Researcher: The target is a cupin domain-containing protein from Longimicrobium sp., possibly a single domain of it: MKRLSADPPAARAERPSTAVLHDEANVRVIAFHLLPGQQVPPHHSAGTVLVHVVSGTGTLRGDGAEETLGPGESAVYAPGETHSIQCGEGGPLHFLAIISPRPG

The starting nanobody is: QVQLVESGGGLVQAGGSLRLSCAASRRTDGIDMMAWFRQAPGKEREFVAKILWRNGDTTYGDSVKGRFTISRDKGKNTVYLQMDSLKPEDTAVYYCAAIVLPLSPGQLVEKYYWGQGTQVTVSS

Backbone model:
């Protein structure tokens, strides 16, 4: 059993900040810290992607869907689904991305 | 970009030890992981050890588990490989790698930055 901390990486003004918390063939866990005005732009993964919001509010977009998520809420992206995550205007967004299997 | 310089390779007798170093020429705040790989003549490049830059978590290849230890000094932008109980089978060129995960769309592929390699030769 391995304990993971969801503490956010230090924010960056020029782009979303990230930190890899766990990395193995079956799963990768990345912490994201976005400031208002930042986004993770549209992209896709060959695997399933779970996004779990730790704090703040984000607008998550998938194929044909858009959801606003807050703390404790999650969204799951299917393999190959294009997705984006936009930080809300009310303050920083901190979320985990859990990707299975690991990309690459 | 990131430039990596390995050092510490050499000739050692079986059962001996060596410590490899890999210094990054630039900041490590954009690097997600660092790793060591090795390649013996006529063989495929083999994973040796990996360290997550933020939290220091380590992963080892089966052939080196218990004998090799990867570590980092974030202040010096340097990763190390302590190699103990060396065997002739450990003879190879050892490569340092810095691994950066892209944030952009379609990011399914890690970006690797490679050092030039350092020769390790273990004599019987």
């Amino acid at each position: 059993m391995k304990r993971l901390s969801a503490d956010p990486p230090a924010a960056r003004a020029e782009r979303p900040s990230t930190a890899v918390l766990h990395d193995e063939a079956n799963v990768r866990v990345i912490a994201f810290h976005l400031l208002p005005g930042q986004q993770v732009p549209p992209h896709h993964s060959a695997g399933t992607v779970l996004v779990h919001v730790v704090s703040g509010t984000g607008t998550l977009r998938g194929d044909g869907a858009e959801e606003t998520l807050g703390p404790g809420e999650s969204a799951v992206y299917a393999p190959g689904e294009t997705h984006s995550i936009q930080c809300g205007e009310g303050g920083p967004l901190h979320f985990l991305a859990i990707i299975s299997p690991r990309p690459g | 970009q990131v430039q990596l310089v390995e050092s510490g390779g050499g000739l050692v007798q079986a059962g001996g030890s060596l410590r490899l170093s890999c210094a990054a020429s630039r900041r490590t705040d954009g690097i997600d992981m660092m790793a060591w790989f090795r390649q013996a003549p006529g063989k495929e490049r083999e994973f040796v050890a990996k360290i997550l830059w933020r939290n220091g978590d380590t992963t080892y290849g089966d052939s080196v588990k218990g004998r090799f230890t990867i570590s980092r000094d974030k202040g010096k932008n340097t990763v190390y490989l302590q190699m103990d109980s060396l065997k002739p089978e450990d003879t190879a060129v050892y490569y340092c790698a810095a691994i950066v995960l892209p944030l952009s769309p379609g990011q399914l592929v890690e970006k690797y930055y490679w050092g030039q390699g350092t020769q390790v030769t273990v004599s019987s």

Modeller: Every structure and binding outcome here is a computed prediction, not an experimental measurement.

Researcher: Numbering sequentially along each chain, what do R54H and N55F do in the binder's CDR2?

Modeller: The calculation is indifferent to them. His54 keeps Arg54's contact with target Ala19 but loses the hydrogen bond to the target's Asp7 backbone. Phe55 trades a hydrogen bond to the target's Leu21 backbone for packing against Ala19 and Leu21. The added packing may offset the lost bonds. The starting design remains the incumbent.

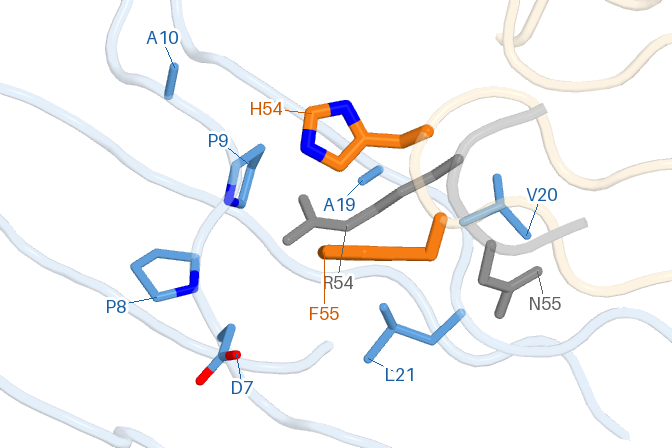
R54H and N55F near target Asp7, Ala19 and Leu21, with old side chains gray, new ones orange and target residues blue. In every panel, a dashed line is a polar contact in that particular model; the discussion ignores those that don't recur across predictions.

Researcher: What about D57N in CDR2 with L103I in CDR3?

Modeller: This variant is favored by the calculation and becomes the incumbent. Asn57 gives up the salt bridge to target Lys2, but binder Thr58 hydrogen-bonds to that lysine through its backbone, and binder Thr59 bonds to target Glu24. Ile103 rests on target Pro16 and Thr18, whereas leucine reached Pro16, Phe32 and Val40. The new bonds may help, though neither substitution can be credited alone.

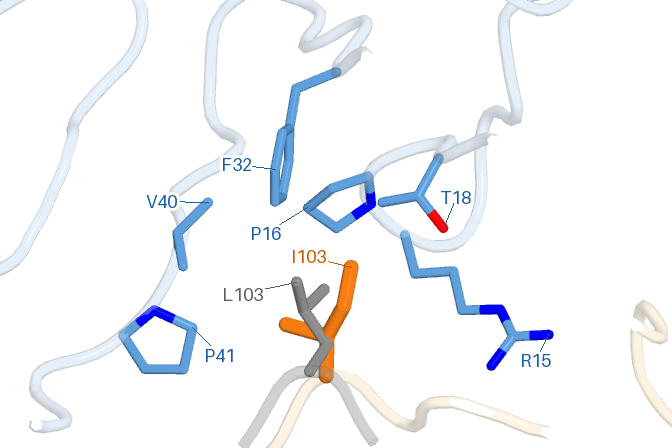
L103I beside target Pro16, Thr18, Phe32 and Val40.

Researcher: And D32N in CDR1, together with R54Q and E110D?

Modeller: The model finds this variant more likely to bind, so all three carry forward. Asn32 still packs on target Val20 and adds hydrogen bonds to target Thr18, including its backbone; an amide can donate bonds that a carboxylate cannot. Gln54 retains only the packing on target Ala19. In CDR3, the shorter Asp110 keeps the salt bridge to target Arg28 without crowding the like-charged target Asp23. Better bonding and less repulsion are both plausible contributors.

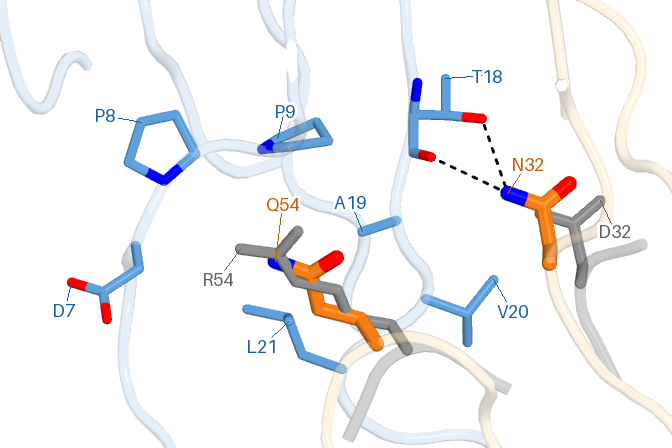
R54Q and D32N beside target Asp7, Pro8, Thr18, Ala19 and Val20.

Researcher: How does N32H fare with L101Q in CDR3?

Modeller: The pair is computed to be unfavorable. His32 still bonds to target Thr18, but no longer to its backbone. Gln101 also turns to Thr18, abandoning the leucine's packing against target Val20, Arg28 and Ile30. A polar amide probably covers that largely greasy strand surface poorly.

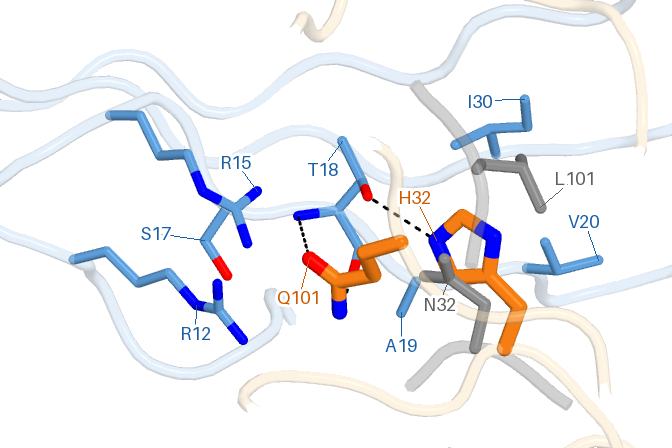
L101Q and N32H near target Thr18, Val20 and Ile30.

Researcher: Suppose the binder takes Q54M and, in CDR3, G106Q.

Modeller: That variant is less likely to bind, by the model. Met54 adds target Pro9 to the Ala19 contact, while position 106 has no lasting contact as either residue. Binder Lys50 stops packing against target Asp23. These changes explain little, though replacing glycine may restrict the loop's shape.

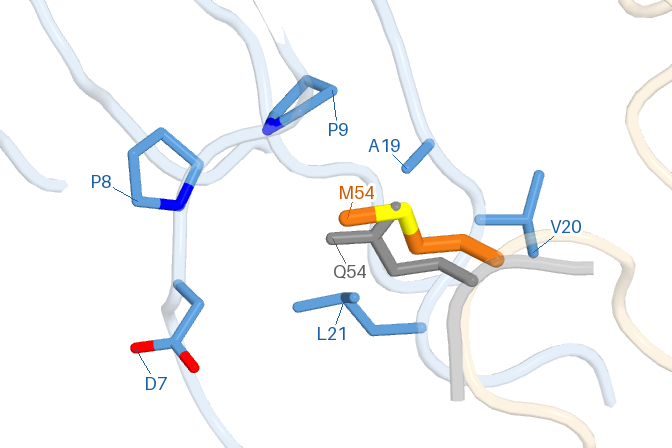
Q54M beside target Pro9 and Ala19.

Researcher: What happens with N32Y and the CDR3 substitution K111Y?

Modeller: They are strongly disfavored by the calculation, which no longer places the nanobody reliably, so no new contacts can be read. Binder Lys111 had no stable hold on the target, whereas Asn32 fitted against target Thr18 and Val20. Tyrosine may be too bulky at 32, but an effect from 111 cannot be excluded.

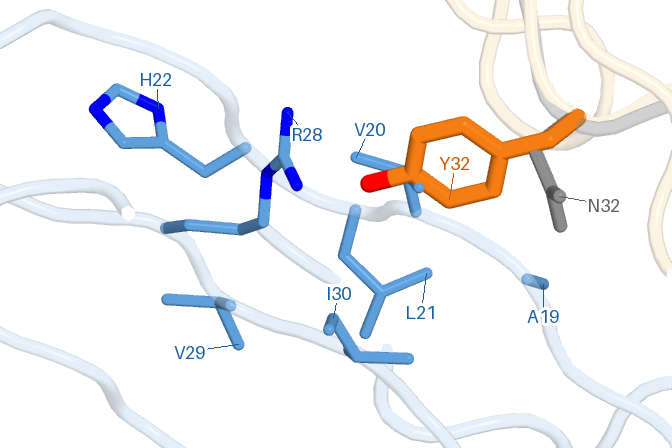
N32Y laid onto the incumbent's pose, near target Ala19, Val20 and Leu21.

Researcher: And L52M in CDR2 with L101D?

Modeller: These are computed to be highly unfavorable. Met52 slides from target Val20, Leu21 and His22 to Leu21, His22 and Asp23. Asp101 forms salt bridges with target Arg12 and Arg15 and a hydrogen bond to Thr18, but leaves Val20, Arg28 and Ile30. Exposed salt bridges compete with water, and they apparently cannot repay the lost hydrophobic packing.

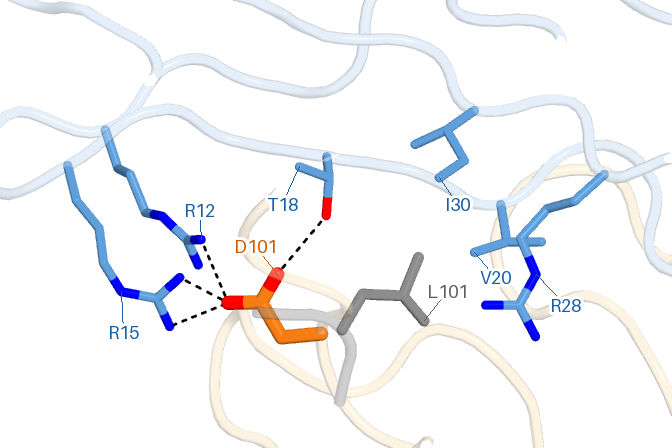
L101D among target Arg12, Arg15, Thr18, Val20 and Ile30.

Researcher: What does the model make of M33Y in CDR1 with N57R?

Modeller: It rates them about level with the incumbent, which stays. Tyr33 exchanges methionine's packing on target Val20 and Asp23 for a hydrogen bond to Arg102. Arg57 lies against target Lys2 and bonds to His22, where asparagine made only glancing contact. The binder's Gly106 backbone also bonds to the backbones of target Pro42 and His44. Gains and losses seem to cancel.

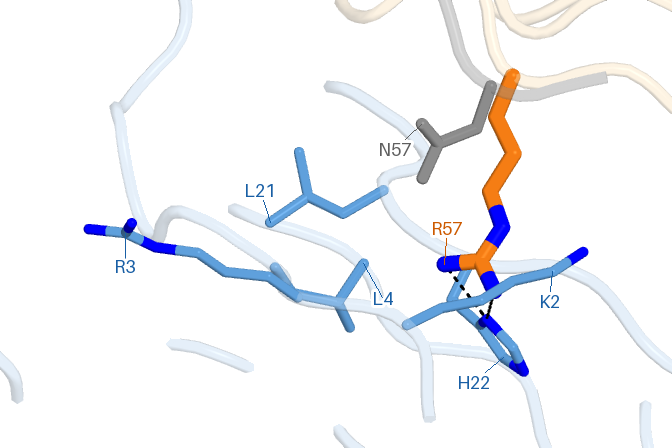
N57R near target Lys2, Leu4, Leu21 and His22.

Researcher: How about N55D with G106A?

Modeller: The calculation disfavors them. Asp55 loses the hydrogen bond to the target's Leu21 backbone, perhaps because it cannot donate one, and offers little packing in return, unlike the earlier phenylalanine. Ala106 finds no lasting partner. Binder Lys50 and Leu52 also lose their packing on target Asp23 and His22, respectively.

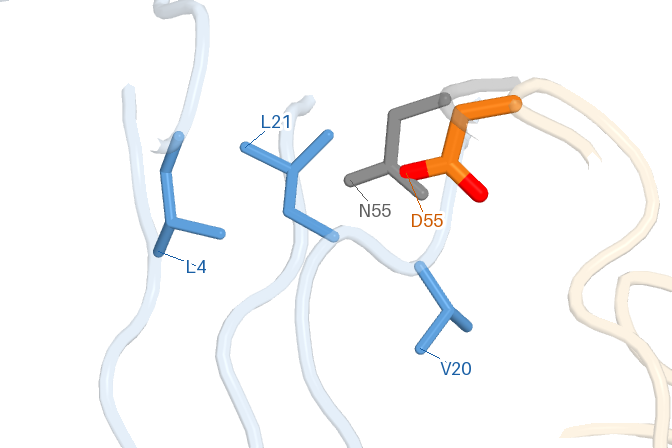
N55D beside target Val20 and Leu21.

Researcher: And N32Q with G106W?

Modeller: By the model, binding becomes less likely. The longer Gln32 still bonds to target Thr18, but its backbone partner shifts to Val20. Trp106 gains packing on target Pro41 and His43. Meanwhile, binder Met33, Lys50 and Leu101 lose packing on target Val20, Asp23 and Ile30, respectively, suggesting that the larger side chains disturb the central fit.

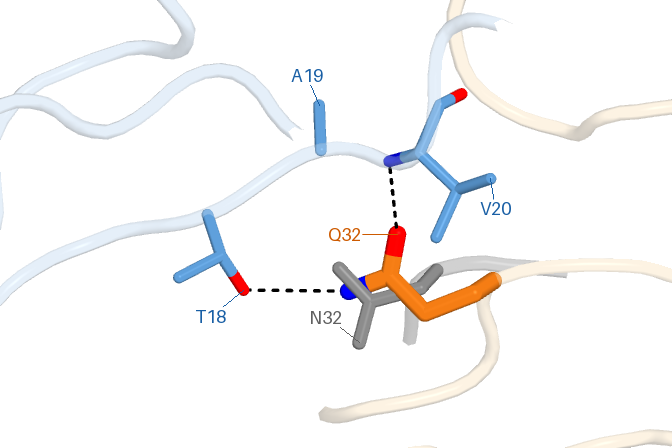
N32Q beside target Thr18, Ala19 and Val20.

Researcher: What comes of N57G with I103L?

Modeller: The computed outcome is essentially unchanged, and the incumbent stands. Gly57 gives up only asparagine's faint contact with target Leu4 and Leu21. Leu103 packs against target Phe32, which isoleucine merely grazes in this incumbent. Neither exchange seems to alter much of the interface.

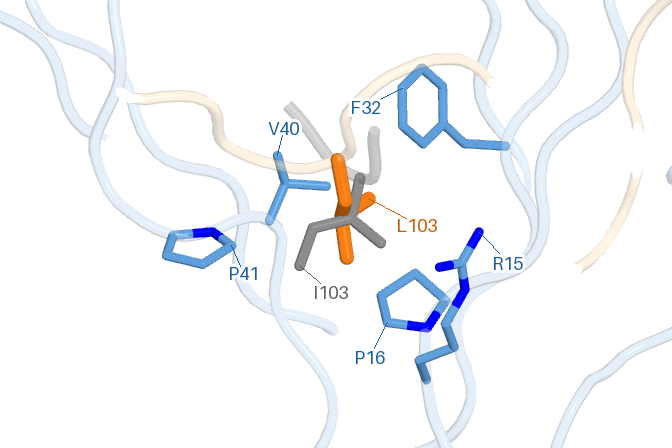
I103L near target Phe32, Val40 and Pro41.

Researcher: And N57D with P102D in CDR3?

Modeller: This pair is computed to be favorable, giving a new incumbent. Asp57 restores the starting salt bridge to target Lys2. Asp102, like the proline, has no stable contact, but the binder's Gly106 backbone now bonds to target Pro42 and His44, and binder Leu108 packs on His43. Binder Leu101 lets go of target Val20 and Arg28, lying on Thr18 and Ile30. Removing proline may let CDR3 settle differently. The bridge alone is an uncertain explanation, since an earlier variant improved while losing it.

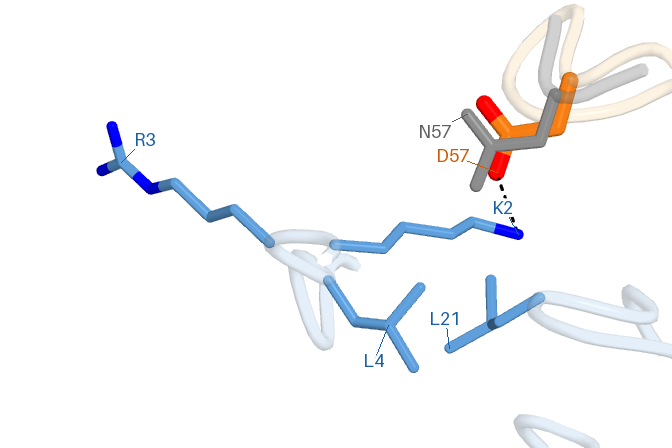
N57D beside target Lys2, Leu4 and Leu21.

Researcher: What if N32D and D110E restore two other starting residues?

Modeller: The variant is disfavored by the calculation. Asp32 keeps a hydrogen bond to target Thr18 but loses the one to its backbone. Glu110 preserves the bridge to target Arg28, yet its extra length again brings negative charge near target Asp23, a plausible penalty. Binder Met33 also leaves Asp23, and binder Leu108 leaves target His43.

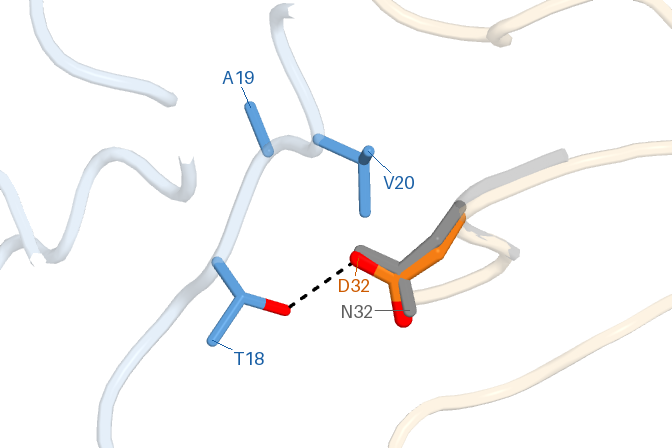
N32D beside target Thr18, Ala19 and Val20.

Researcher: How do L101Y and D110S compare?

Modeller: They make the nanobody much less likely to bind, by the model. Tyr101 exchanges leucine's contact with target Thr18 for Val20 and Arg28, keeps Ile30, and hydrogen-bonds to Arg28. Ser110 scarcely reaches that arginine. Losing the salt bridge is the likelier cause, although the tyrosine's effect is not isolated.

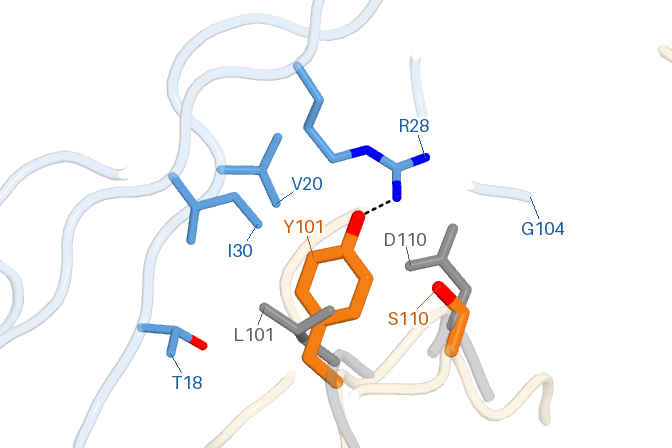
L101Y and D110S around target Val20, Arg28 and Ile30.

Researcher: And N32D paired with I103L?

Modeller: The calculation has no clear preference, so the incumbent is kept. Asp32 again loses the bond to the target's Thr18 backbone, while Leu103 extends the packing from target Pro16 to Arg15 and Phe32. Either that compensates, or aspartate costs little at 32. The latter would point to Glu110 as the main liability when it accompanied N32D.

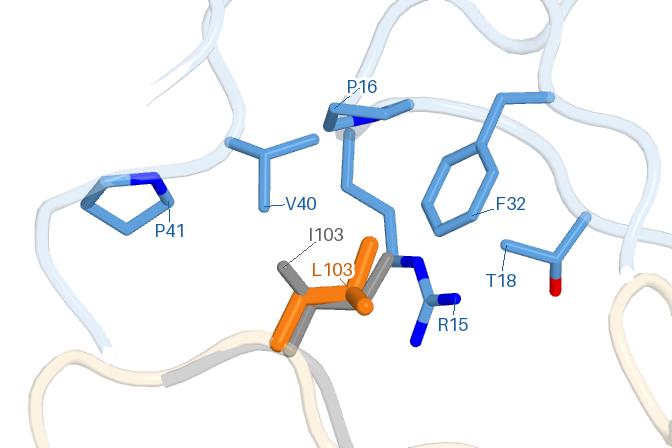
I103L beside target Arg15, Pro16 and Phe32.

Researcher: What about N32L with Q107L in CDR3?

Modeller: That combination is computed to be unfavorable. Leu32 packs on target Thr18 and Val20, but its side chain cannot hydrogen-bond. Leu107 gains contact with target His44 and Ser45, where glutamine only brushed His43, while binder Leu101 loses target Ile30. The extra packing at the edge seems not to replace these central contacts.

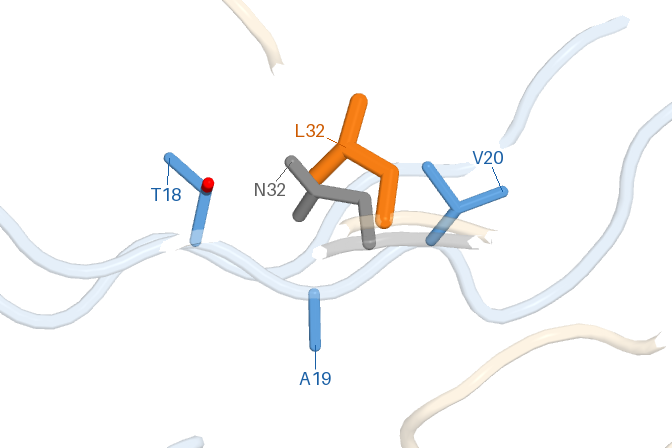
N32L beside target Thr18, Ala19 and Val20.

Researcher: And N55V with I103K?

Modeller: The calculation disfavors these heavily. Val55 touches target Leu21 without bonding to its backbone. Lys103 moves from target Pro16 to Phe32, bringing a charge to a hydrophobic patch, and binder Leu108 loses target His43. Because the earlier Phe55 variant tolerated losing the same bond, the lysine is the stronger suspect.

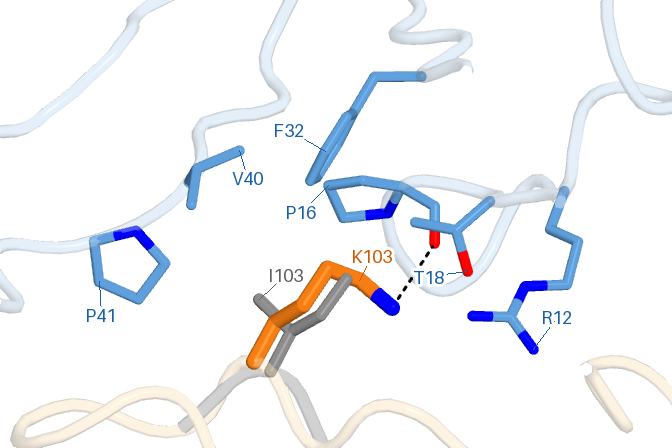
I103K near target Pro16, Phe32 and Val40.

Researcher: What do L52V and D110Q do?

Modeller: The model judges binding far less likely and finds no dependable pose. In the incumbent, Leu52 spans target Val20, Leu21 and His22, and Asp110 pairs with target Arg28. Valine has less reach and glutamine has no charge, so two anchors may weaken together.

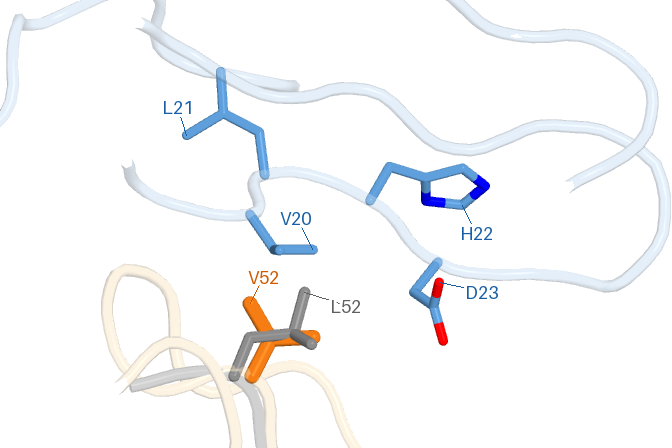
L52V beside target Val20, Leu21, His22 and Asp23.

Researcher: Which design comes out best overall?

Modeller: The incumbent established by N57D and P102D. It differs from the start by D32N, R54Q, P102D, L103I and E110D, is far more likely to bind by the model, and has a confidently predicted interface. Its sequence is: QVQLVESGGGLVQAGGSLRLSCAASRRTDGINMMAWFRQAPGKEREFVAKILWQNGDTTYGDSVKGRFTISRDKGKNTVYLQMDSLKPEDTAVYYCAAIVLDISPGQLVDKYYWGQGTQVTVSS

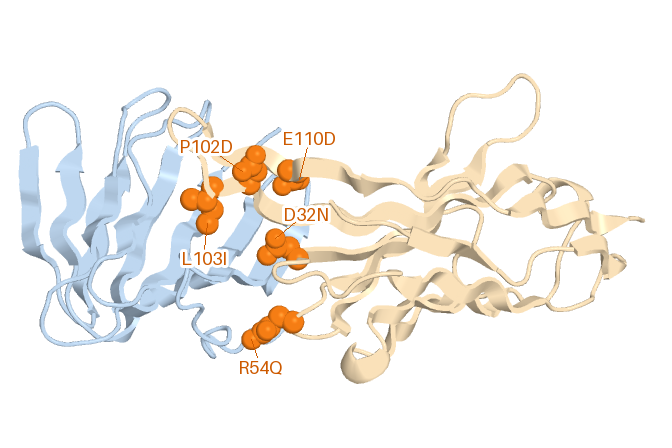
The final complex, with the target pale blue, the binder pale orange and side chains that differ from the start as orange spheres.

Researcher: What does this target want from a binder?

Modeller: The predictions favor a close fit along the target strand from Thr18 to Asp23. On the binder, that means a compact polar residue at 32, with Asn bonding to Thr18; Leu52 across Val20, Leu21 and His22; and Asn55 bonding to Leu21's backbone. Met33 covers target Val20 and Asp23.

Charges are favored where they pair up: binder Lys50 with target Asp23, Asp57 with Lys2, and the short Asp110 with Arg28, although position 57 tolerates other residues. In CDR3, the model prefers Leu101 against target Ile30 and either Ile or Leu at 103 near Pro16. Binder Gly106 and Leu108 hold the target's Pro42 to His44 loop, with Asp102 possibly helping indirectly.

The predictions argue against bulk at binder position 32, polar or charged residues at 101 and 103, replacing Leu52 or Gly106, and lengthening or neutralizing Asp110. Because substitutions always come in groups here, each preference is an inference.